Side-chain chemistry at a nanobody interface with an acyl carrier protein

A surface that mixes carboxylates with small hydrophobic patches poses a chemical problem: a binder must cover the nonpolar groups without stripping water from charges for which it offers no partner. The site considered here, on an acyl carrier protein from Alphaproteobacteria, is such a surface, built from short helices and their connecting loops. All structures and binding effects described here are computed, not measured.

Target sequence: MLGKISEIIVDVLDLDDLSPESITRETTADDVEGWDSLQHVRILTSIERSFGFRFASDEIAELRDVGELVDRVATKIA

Starting nanobody (VHH) sequence: QVQLVESGGGLVQAGGSLKVSCAASGRLSSDYVVAWFRQAPGKEREFVSGILVETYLLYADSVKGRFTISRDNTKNTVSLQMDSLKPEDTAVYYCAAKPGRNPMSFRPESFDYWGQGTQVTVSS

Predicted complex (target, then binder):
Amino acid sequence: MLGKISEIIVDVLDLDDLSPESITRETTADDVEGWDSLQHVRILTSIERSFGFRFASDEIAELRDVGELVDRVATKIA
Amino acid sequence: QVQLVESGGGLVQAGGSLKVSCAASGRLSSDYVVAWFRQAPGKEREFVSGILVETYLLYADSVKGRFTISRDNTKNTVSLQMDSLKPEDTAVYYCAAKPGRNPMSFRPESFDYWGQGTQVTVSS
């Protein structure tokens, strides 16, 4: 799960020196240059499309890091 | 630096409507994350509504369908239109903002700028 979500993040951010392997469960948007609110929306919508579900507003608002994002996605598709 | 001032609070009967506004003394760029929080006596400050970007708005389940957040960049204001008010909506309402660097969290501790709050009281 982390691997697929990390690929989506890297693909959306489109940074030359960012690889999916550098993203961990503890990674926050603040840790990654270029991960602003616009790119965050693009990441969230790409995940929704890729996994076939939609986030609720409360789910989005409570996220702290990539690990919580991964766990939320796993819950939504279970 | 951004300073935020809320206004528009007051006393309203259940079922009524009220609009609270947040004026910024600095320019809020479109890449600022903006949110409304509220705090009732004896409770923790809770998320009400937020703007990630102008076209992506968030609402707590307890207010979805009743509250509408909006942003007017020409007036440098963020507003919360509150319809179908209930006594449980009684709280101090706070406006908060942060640069879009950390868009993942809408917990109070992630926000850099806060207003002093405006009281909304809904009577039965």

Residues are numbered sequentially along each chain, without an antibody numbering scheme. Initially, the binder's CDR2 loop lies against target Ser37, Leu38, Val41, Ser57 and Ile60, while CDR3 spans the target surface from Ala29 and Asp30 to the stretch between Ala61 and Asp65. Each trial applies mutations to the incumbent, the best binder so far, and is judged against it.

1. Valine 33 to isoleucine, with asparagine 102 to histidine: the predicted direction of binding is upward. In CDR1, Val33 only grazes target Ser37, whereas the larger Ile33 rests against it. In CDR3, His102 keeps the asparagine's contact with target Asp30 and adds a hydrogen bond. Either closer packing or the new polar partner could account for the gain, and both mutations are carried forward.

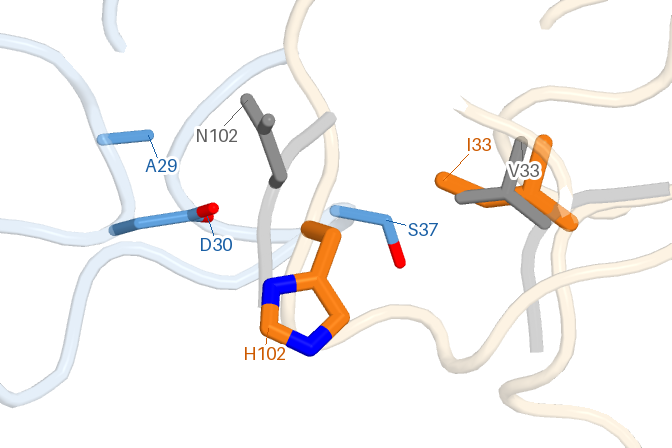
Valine 33 to isoleucine and asparagine 102 to histidine, with old side chains gray, new ones orange, and target Ala29, Asp30 and Ser37 blue. Here and below, any dashes link polar atoms that lie close in one sampled model; some don't hold up in repeat predictions, and the text doesn't count them.

2. Changing tyrosine 56 to histidine and arginine 107 to tyrosine is neutral for predicted binding. In CDR2, His56 still touches target Val41 but loses Ile60. In CDR3, Tyr107 preserves the hydrogen bond to the backbone of target Glu62, packs against that residue, and removes a positive charge beside target Arg64. Relief of repulsion may offset the lost packing. The incumbent stands.

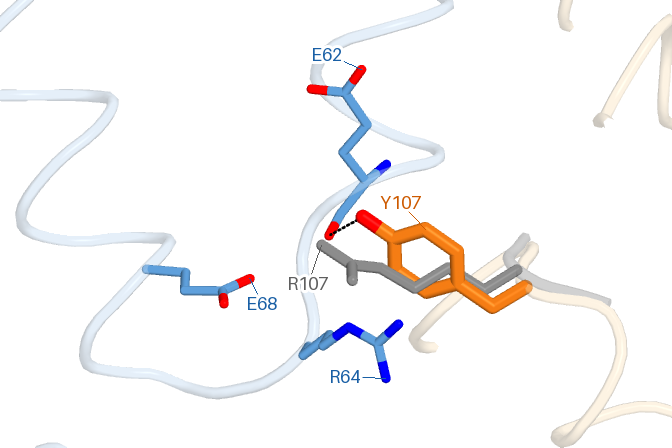
Arginine 107 to tyrosine, beside target Glu62, Arg64 and Glu68.

3. This trial examines isoleucine 33 to glycine and serine 105 to alanine. The prediction is greatly reduced binding. In the incumbent, Ile33 meets target Ser37, and Ser105 in CDR3 shares a main-chain hydrogen bond with target Leu63. The variant cannot be placed reliably on the target and is discarded. Glycine removes a packing side chain and may loosen CDR1, but its effect cannot be separated from the alanine's.

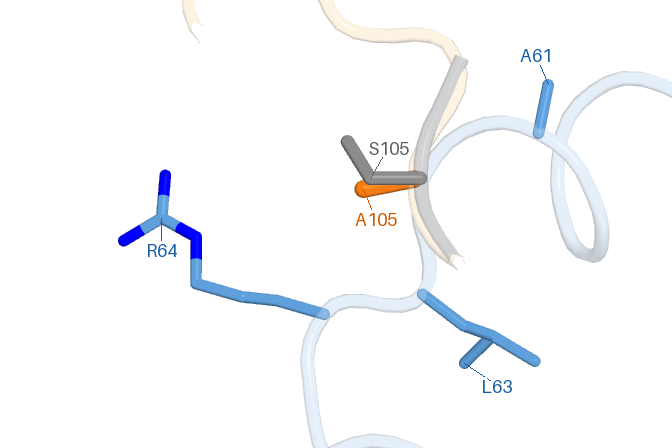
Serine 105 to alanine, beside target Ala61, Leu63 and Arg64.

4. Valine 53 to threonine, with glycine 100 to arginine, moves predicted binding upward. Thr53 in CDR2, similar in shape to valine, keeps its contacts with target Ser37 and Val41. Arg100 in CDR3 retains the main-chain hydrogen bond to Ser37 and adds a side chain that lies against target Asp36 in a salt bridge. Charge pairing is a plausible contributor, though neither mutation is tested alone. Both enter the incumbent.

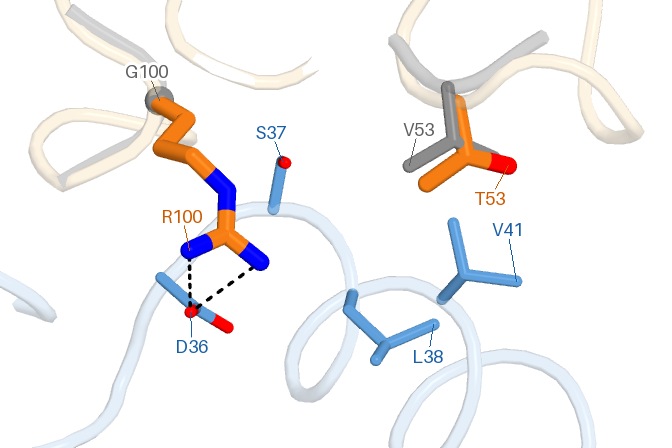
Valine 53 to threonine and glycine 100 to arginine, with target Asp36, Ser37, Leu38 and Val41.

5. Changing arginine 100 to threonine and methionine 104 to tyrosine is predicted to hurt binding severely. Thr100 gives up the salt bridge to target Asp36. Met104 in CDR3 sits among target Ala29, Trp35, His40, Arg64 and Asp65; tyrosine also reaches Thr28 and Leu63, but binder Pro103 loses contact with Trp35. A rigid ring may fit this recess less well than flexible methionine, despite touching more of it. Neither mutation is kept.

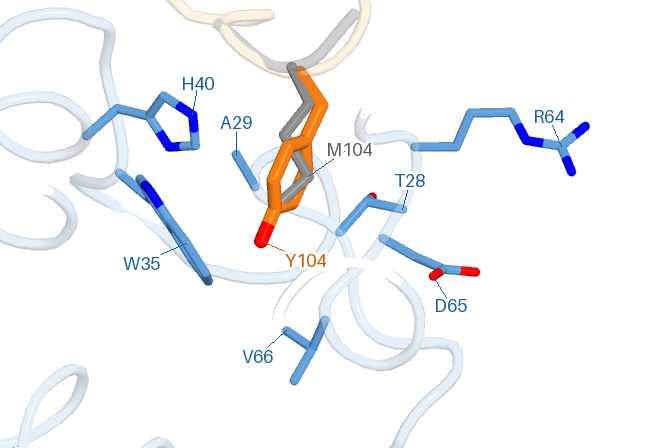
Methionine 104 to tyrosine, among target Thr28, Ala29, Trp35, His40, Arg64 and Asp65.

6. For isoleucine 33 to arginine and serine 105 to glutamate, the prediction is much weaker binding. Arg33 replaces packing against target Ser37 with a hydrogen bond. Glu105 touches target Arg64 but loses the main-chain bond to Leu63, while binder Leu52 and Thr53 lose packing against target Ser37 and Val41, respectively. The long, charged side chains may shift the interface, at a cost that a new salt bridge between binder Arg107 and target Glu68 does not repay. The incumbent remains.

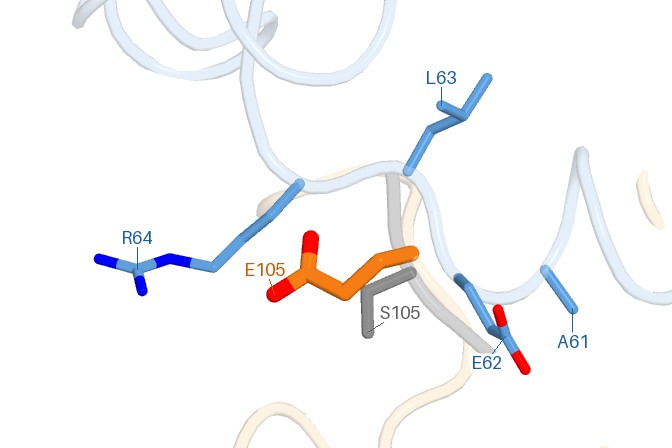
Serine 105 to glutamate, beside target Ala61, Glu62, Leu63 and Arg64.

7. Histidine 102 to leucine, with phenylalanine 106 to tyrosine: the predicted direction is steeply downward. No dependable model of the complex emerges, so interpretation rests on the incumbent, which is retained. Leucine cannot reproduce the hydrogen bond from His102 to target Asp30, and tyrosine adds a hydroxyl to a CDR3 ring that rests on nonpolar target Ala61. Either mismatch could be responsible.

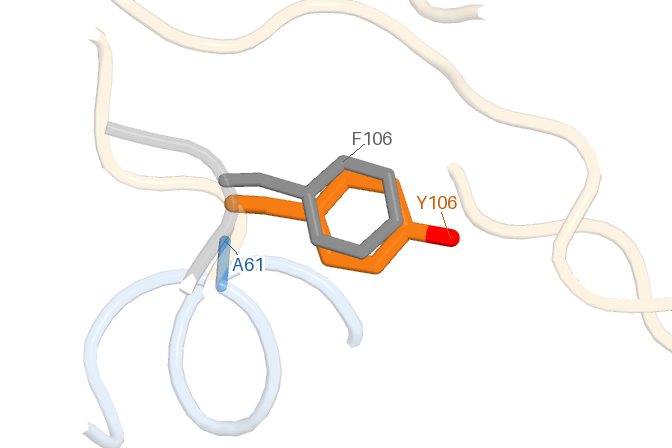
Phenylalanine 106 to tyrosine, beside target Ala61.

8. Changing leucine 58 to valine and serine 105 to asparagine leaves computed binding about the same. The shorter Val58 in CDR2 keeps target Ser57 but no longer reaches Ile60, and binder Tyr59 loses its backbone hydrogen bond to Ser57. Asn105 bonds to the backbone of target Leu63 and packs against Glu62 and Leu63. Gains in one loop may balance losses in the other, and the incumbent is unchanged.

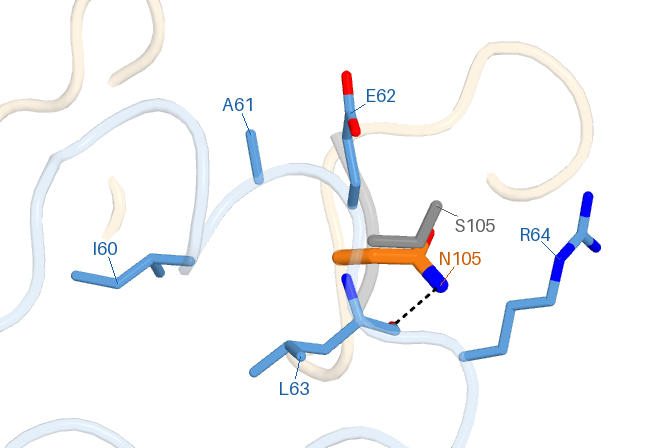
Serine 105 to asparagine, beside the target stretch from Ile60 to Arg64.

9. This trial tests proline 103 to leucine and serine 105 to threonine. The prediction is a large loss of binding. Pro103 in CDR3 nestles among target Ala29, Trp35, Asp36, Ser37 and His40, while Ser105 bonds to the main chain of target Leu63. The variant has no trustworthy bound arrangement and is dropped. Losing the proline ring or adding a branched side chain nearby could distort the loop.

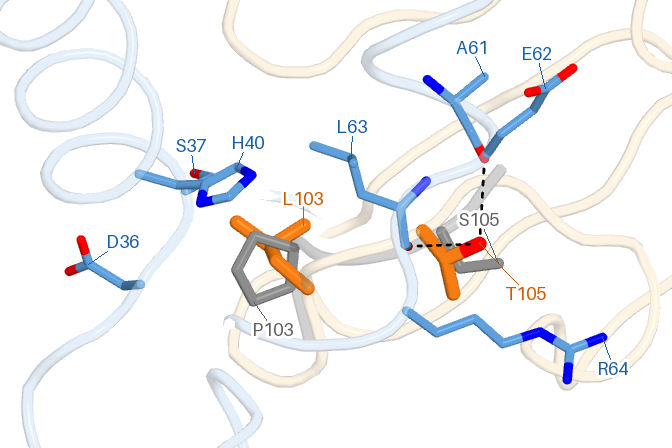
Proline 103 to leucine and serine 105 to threonine, with target Asp36, Ser37, His40 and Ala61 to Arg64.

10. Leucine 58 to histidine, with arginine 107 to tyrosine, sends predicted binding sharply downward. The new contacts cannot be assigned with confidence. Tyr107 is tolerated beside target Glu62 and Arg64 in trial 2, so suspicion falls on His58, which puts a polar ring where leucine meets target Ser57 and Ile60. The different sequence backgrounds make this inference tentative. The incumbent stays.

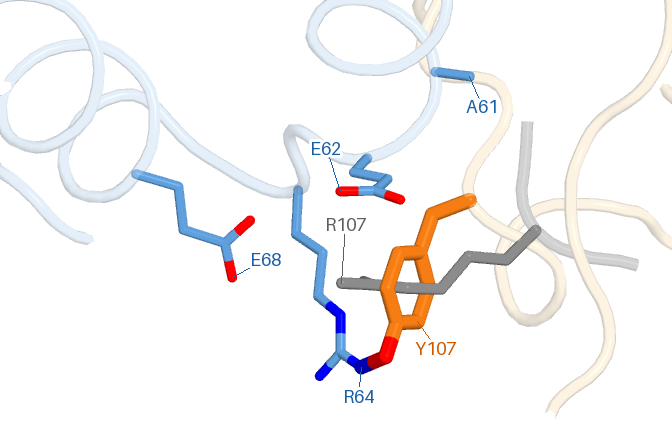
Arginine 107 to tyrosine, with target Ala61, Glu62, Arg64 and Glu68.

11. Changing isoleucine 33 to threonine and arginine 100 to phenylalanine hurts modelled binding. Thr33 exchanges packing for a hydrogen bond to target Ser37. Phe100 spreads over target Asp36, Ser37 and Leu38 but cannot form the salt bridge, and binder Leu52 loses its backbone bond to Ser37. Covering a carboxylate with a nonpolar ring may be costly, as may the rearranged bonding around Ser37. Neither mutation is adopted.

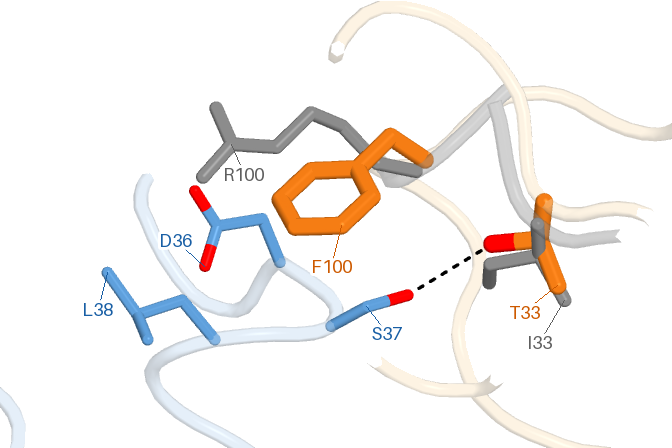
Isoleucine 33 to threonine and arginine 100 to phenylalanine, with target Asp36, Ser37 and Leu38.

12. For arginine 100 to serine and histidine 102 to tyrosine, the prediction is essentially unchanged binding. Ser100 keeps the main-chain bond to target Ser37 but loses the salt bridge to Asp36, and Tyr102 lies against target Asp30 without hydrogen bonding to it. The contacts do not explain why these losses are tolerated, but neither interaction appears indispensable. The incumbent keeps Arg100 and His102.

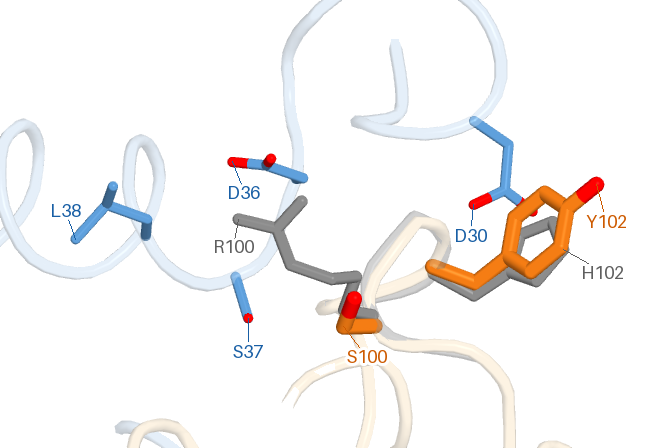
Arginine 100 to serine and histidine 102 to tyrosine, with target Asp30, Asp36, Ser37 and Leu38.

13. Tyrosine 59 to glutamine, with arginine 100 to tyrosine: the computed direction of binding is downward. Gln59 in CDR2 preserves the backbone bond to target Ser57. Tyr100 covers target Asp36, Ser37 and Leu38 and bonds to the Leu38 backbone, but forfeits the salt bridge. Taken with trials 11 and 12, this suggests that an aromatic ring over Asp36 costs more than leaving the carboxylate open to water. The incumbent holds.

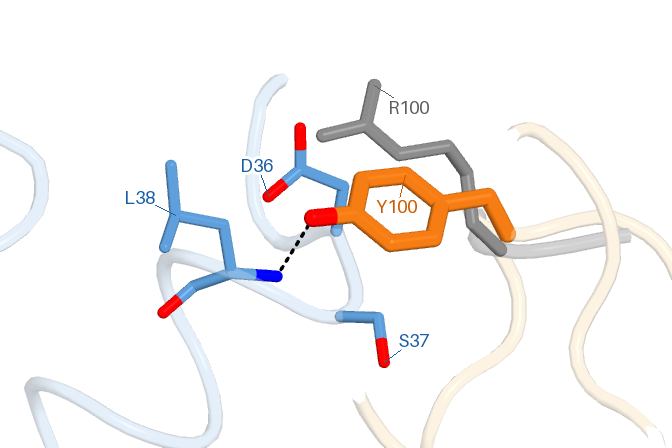
Arginine 100 to tyrosine, beside target Asp36, Ser37 and Leu38.

14. Changing glutamate 54 to aspartate and tyrosine 56 to phenylalanine is predicted to help binding. Neither acid at CDR2 position 54 makes a lasting target contact, and Phe56 touches target Val41 and Ile60 just as tyrosine does. Binder Thr53 even loses Val41, so the contacts alone do not explain the gain. A ring without a hydroxyl may suit this aliphatic patch better, or Asp54 may influence loop shape. Both mutations are carried forward.

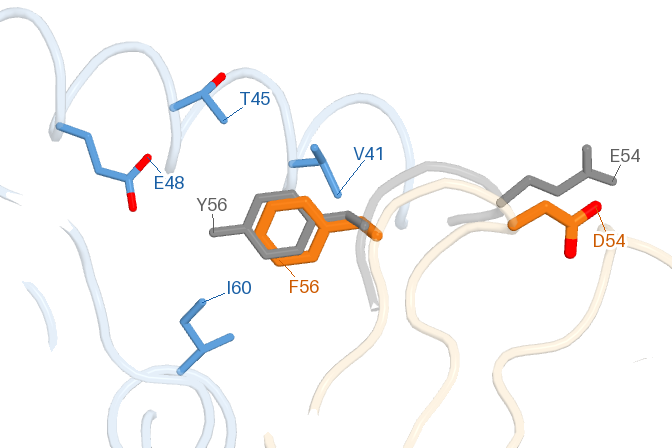
Glutamate 54 to aspartate and tyrosine 56 to phenylalanine, with target Val41, Thr45, Glu48 and Ile60.

15. This trial considers proline 103 to arginine and arginine 107 to leucine. The prediction is far weaker binding. The incumbent's Pro103 fits against target Trp35 and His40, and its Arg107 bonds to the backbone of target Glu62, which a leucine side chain cannot do. As in trial 9, a variant lacking the proline yields no reliable complex, consistent with a need for its compact ring, although a second mutation is present each time. The variant is set aside.

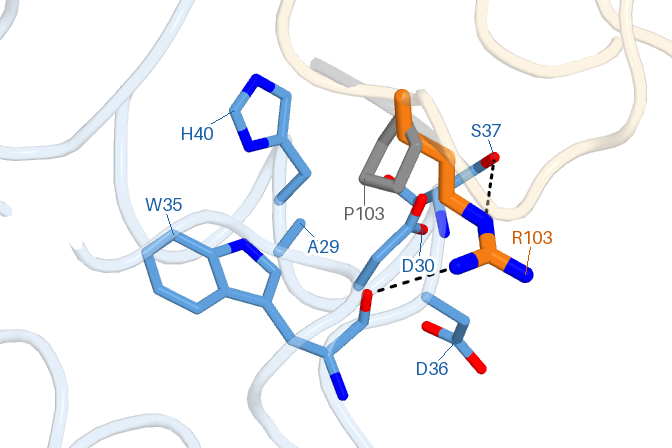
Proline 103 to arginine, among target Ala29, Asp30, Trp35, Asp36, Ser37 and His40.

16. Leucine 52 to tyrosine, with methionine 104 to serine, moves predicted binding far downward. Tyr52 in CDR2 bonds to target His40 and reaches Ile60, but abandons leucine's packing and backbone bond at target Ser37. Ser104 trades methionine's broad packing, including target Trp35 and His40, for hydrogen bonds to Asp30 and the Ala29 backbone, while binder His102 loses its own bond to Asp30. The new polar contacts seem a poor substitute for the lost fit. The incumbent stands.

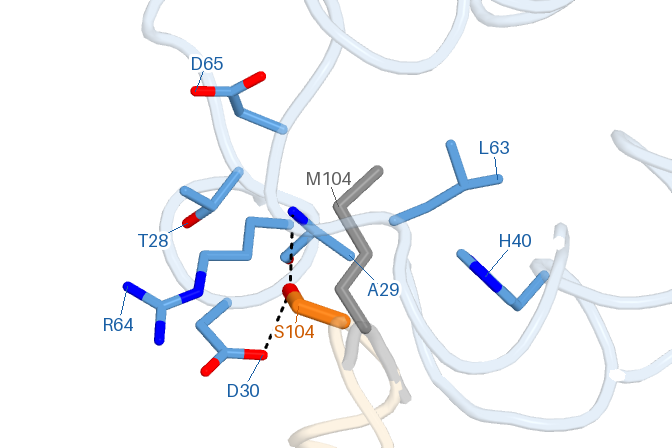
Methionine 104 to serine, among target Thr28, Ala29, Asp30, His40 and Asp65.

17. Changing phenylalanine 106 to leucine and arginine 107 to isoleucine hurts computed binding. Leu106 maintains both the packing and the main-chain bond at target Ala61. Ile107 loses the hydrogen bond to the backbone of target Glu62 and only brushes Ala61 and Arg64. That loss, or the smaller side chain at 106, may outweigh the relief of repulsion from Arg64. Neither mutation is retained.

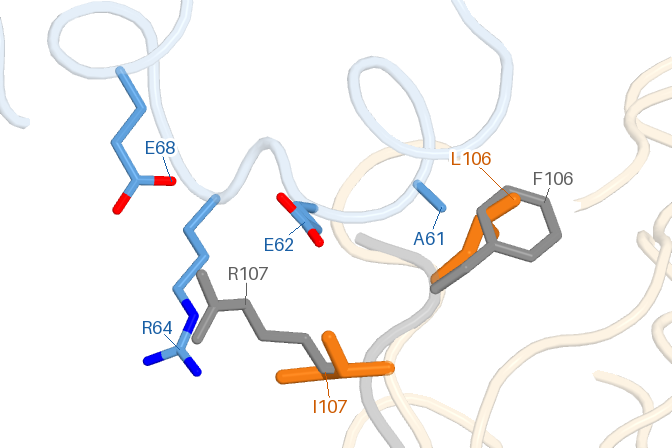
Phenylalanine 106 to leucine and arginine 107 to isoleucine, with target Ala61, Glu62, Arg64 and Glu68.

18. For phenylalanine 56 to tryptophan and phenylalanine 106 to tyrosine, the prediction is greatly reduced binding. Trp56 extends beyond target Val41 and Ile60 to Leu44, and Tyr106 keeps the contacts with target Ala61. However, backbone hydrogen bonds disappear between binder Leu52 and target Ser37, and between binder Asp61 and target Asp58. The bulky indole may displace CDR2, though Tyr106, also present in trial 7, is equally suspect. The incumbent remains.

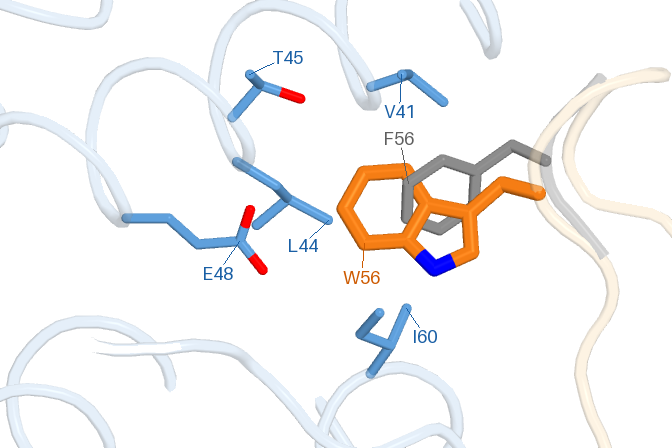
Phenylalanine 56 to tryptophan, with target Val41, Leu44, Thr45, Glu48 and Ile60.

19. Leucine 52 to isoleucine, with arginine 101 to lysine: the predicted direction is downward. Ile52 still touches target Ser37 and Val41 but loses His40 and the backbone bond to Ser37. In CDR3, Arg101 bonds to the backbone of target Val32, whereas Lys101 merely skims Asp30, Trp35 and Asp36. Both mutations conserve chemical class, which suggests that branching or hydrogen-bond geometry matters here. Neither is kept.

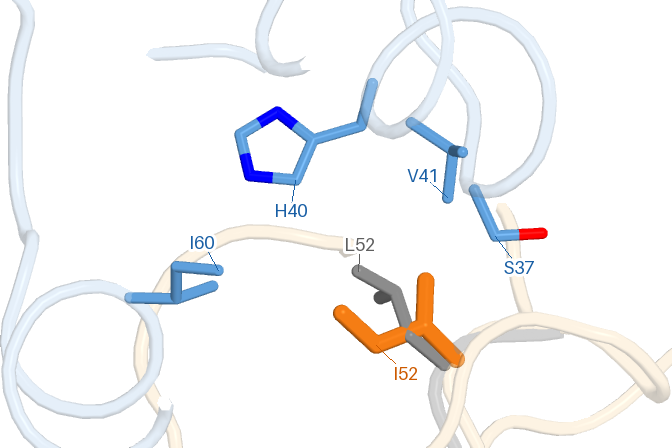
Leucine 52 to isoleucine, with target Ser37, His40, Val41 and Ile60.

The best design is the incumbent established in trial 14, which differs from the start by carrying Ile33, Thr53, Asp54, Phe56, Arg100 and His102. It is predicted to bind far better than the starting nanobody, and its interface is modelled with confidence.

Final sequence: QVQLVESGGGLVQAGGSLKVSCAASGRLSSDYIVAWFRQAPGKEREFVSGILTDTFLLYADSVKGRFTISRDNTKNTVSLQMDSLKPEDTAVYYCAAKPRRHPMSFRPESFDYWGQGTQVTVSS

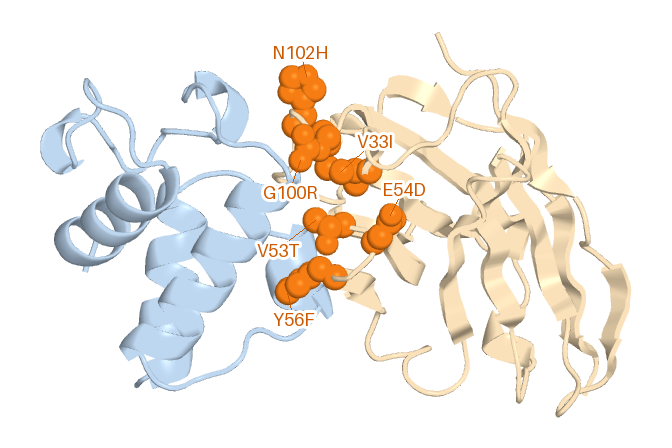
The final complex, with the target pale blue, the binder pale orange, and side chains that differ from the start shown as orange spheres.

The predictions favor a binder that surrounds target Ser37 with close packing and backbone hydrogen bonds, supplied by Ile33, Leu52, Thr53 and the main chain of residue 100. In CDR3, they favor compact Pro103 and flexible, nonpolar Met104 against target Ala29, Trp35 and His40. Phenylalanine is preferred at binder position 56, over target Val41 and Ile60, and at position 106, which joins framework Phe47 against target Ala61. Binder position 58 appears suited to an aliphatic side chain, and position 105 to serine or asparagine that keeps a bond to the backbone of target Leu63.

Around the charged residues, the predictions favor binder Arg100 and His102 opposite target Asp36 and Asp30, although serine and tyrosine together serve about as well. They also favor side chains that can donate hydrogen bonds to the target backbone: arginine at binder position 101, and arginine or tyrosine at 107.

The changes they disfavor in the binder are replacement of Leu52, Pro103 or Met104, an aromatic ring at 100, glycine or a polar residue at 33, and tyrosine at 106. Because the mutations come in pairs, these positional preferences remain inferences. Across the site, a larger side chain that touches more of the target often accompanies weaker predicted binding, so the predictions favor preserving fit and backbone hydrogen bonding over adding bulk.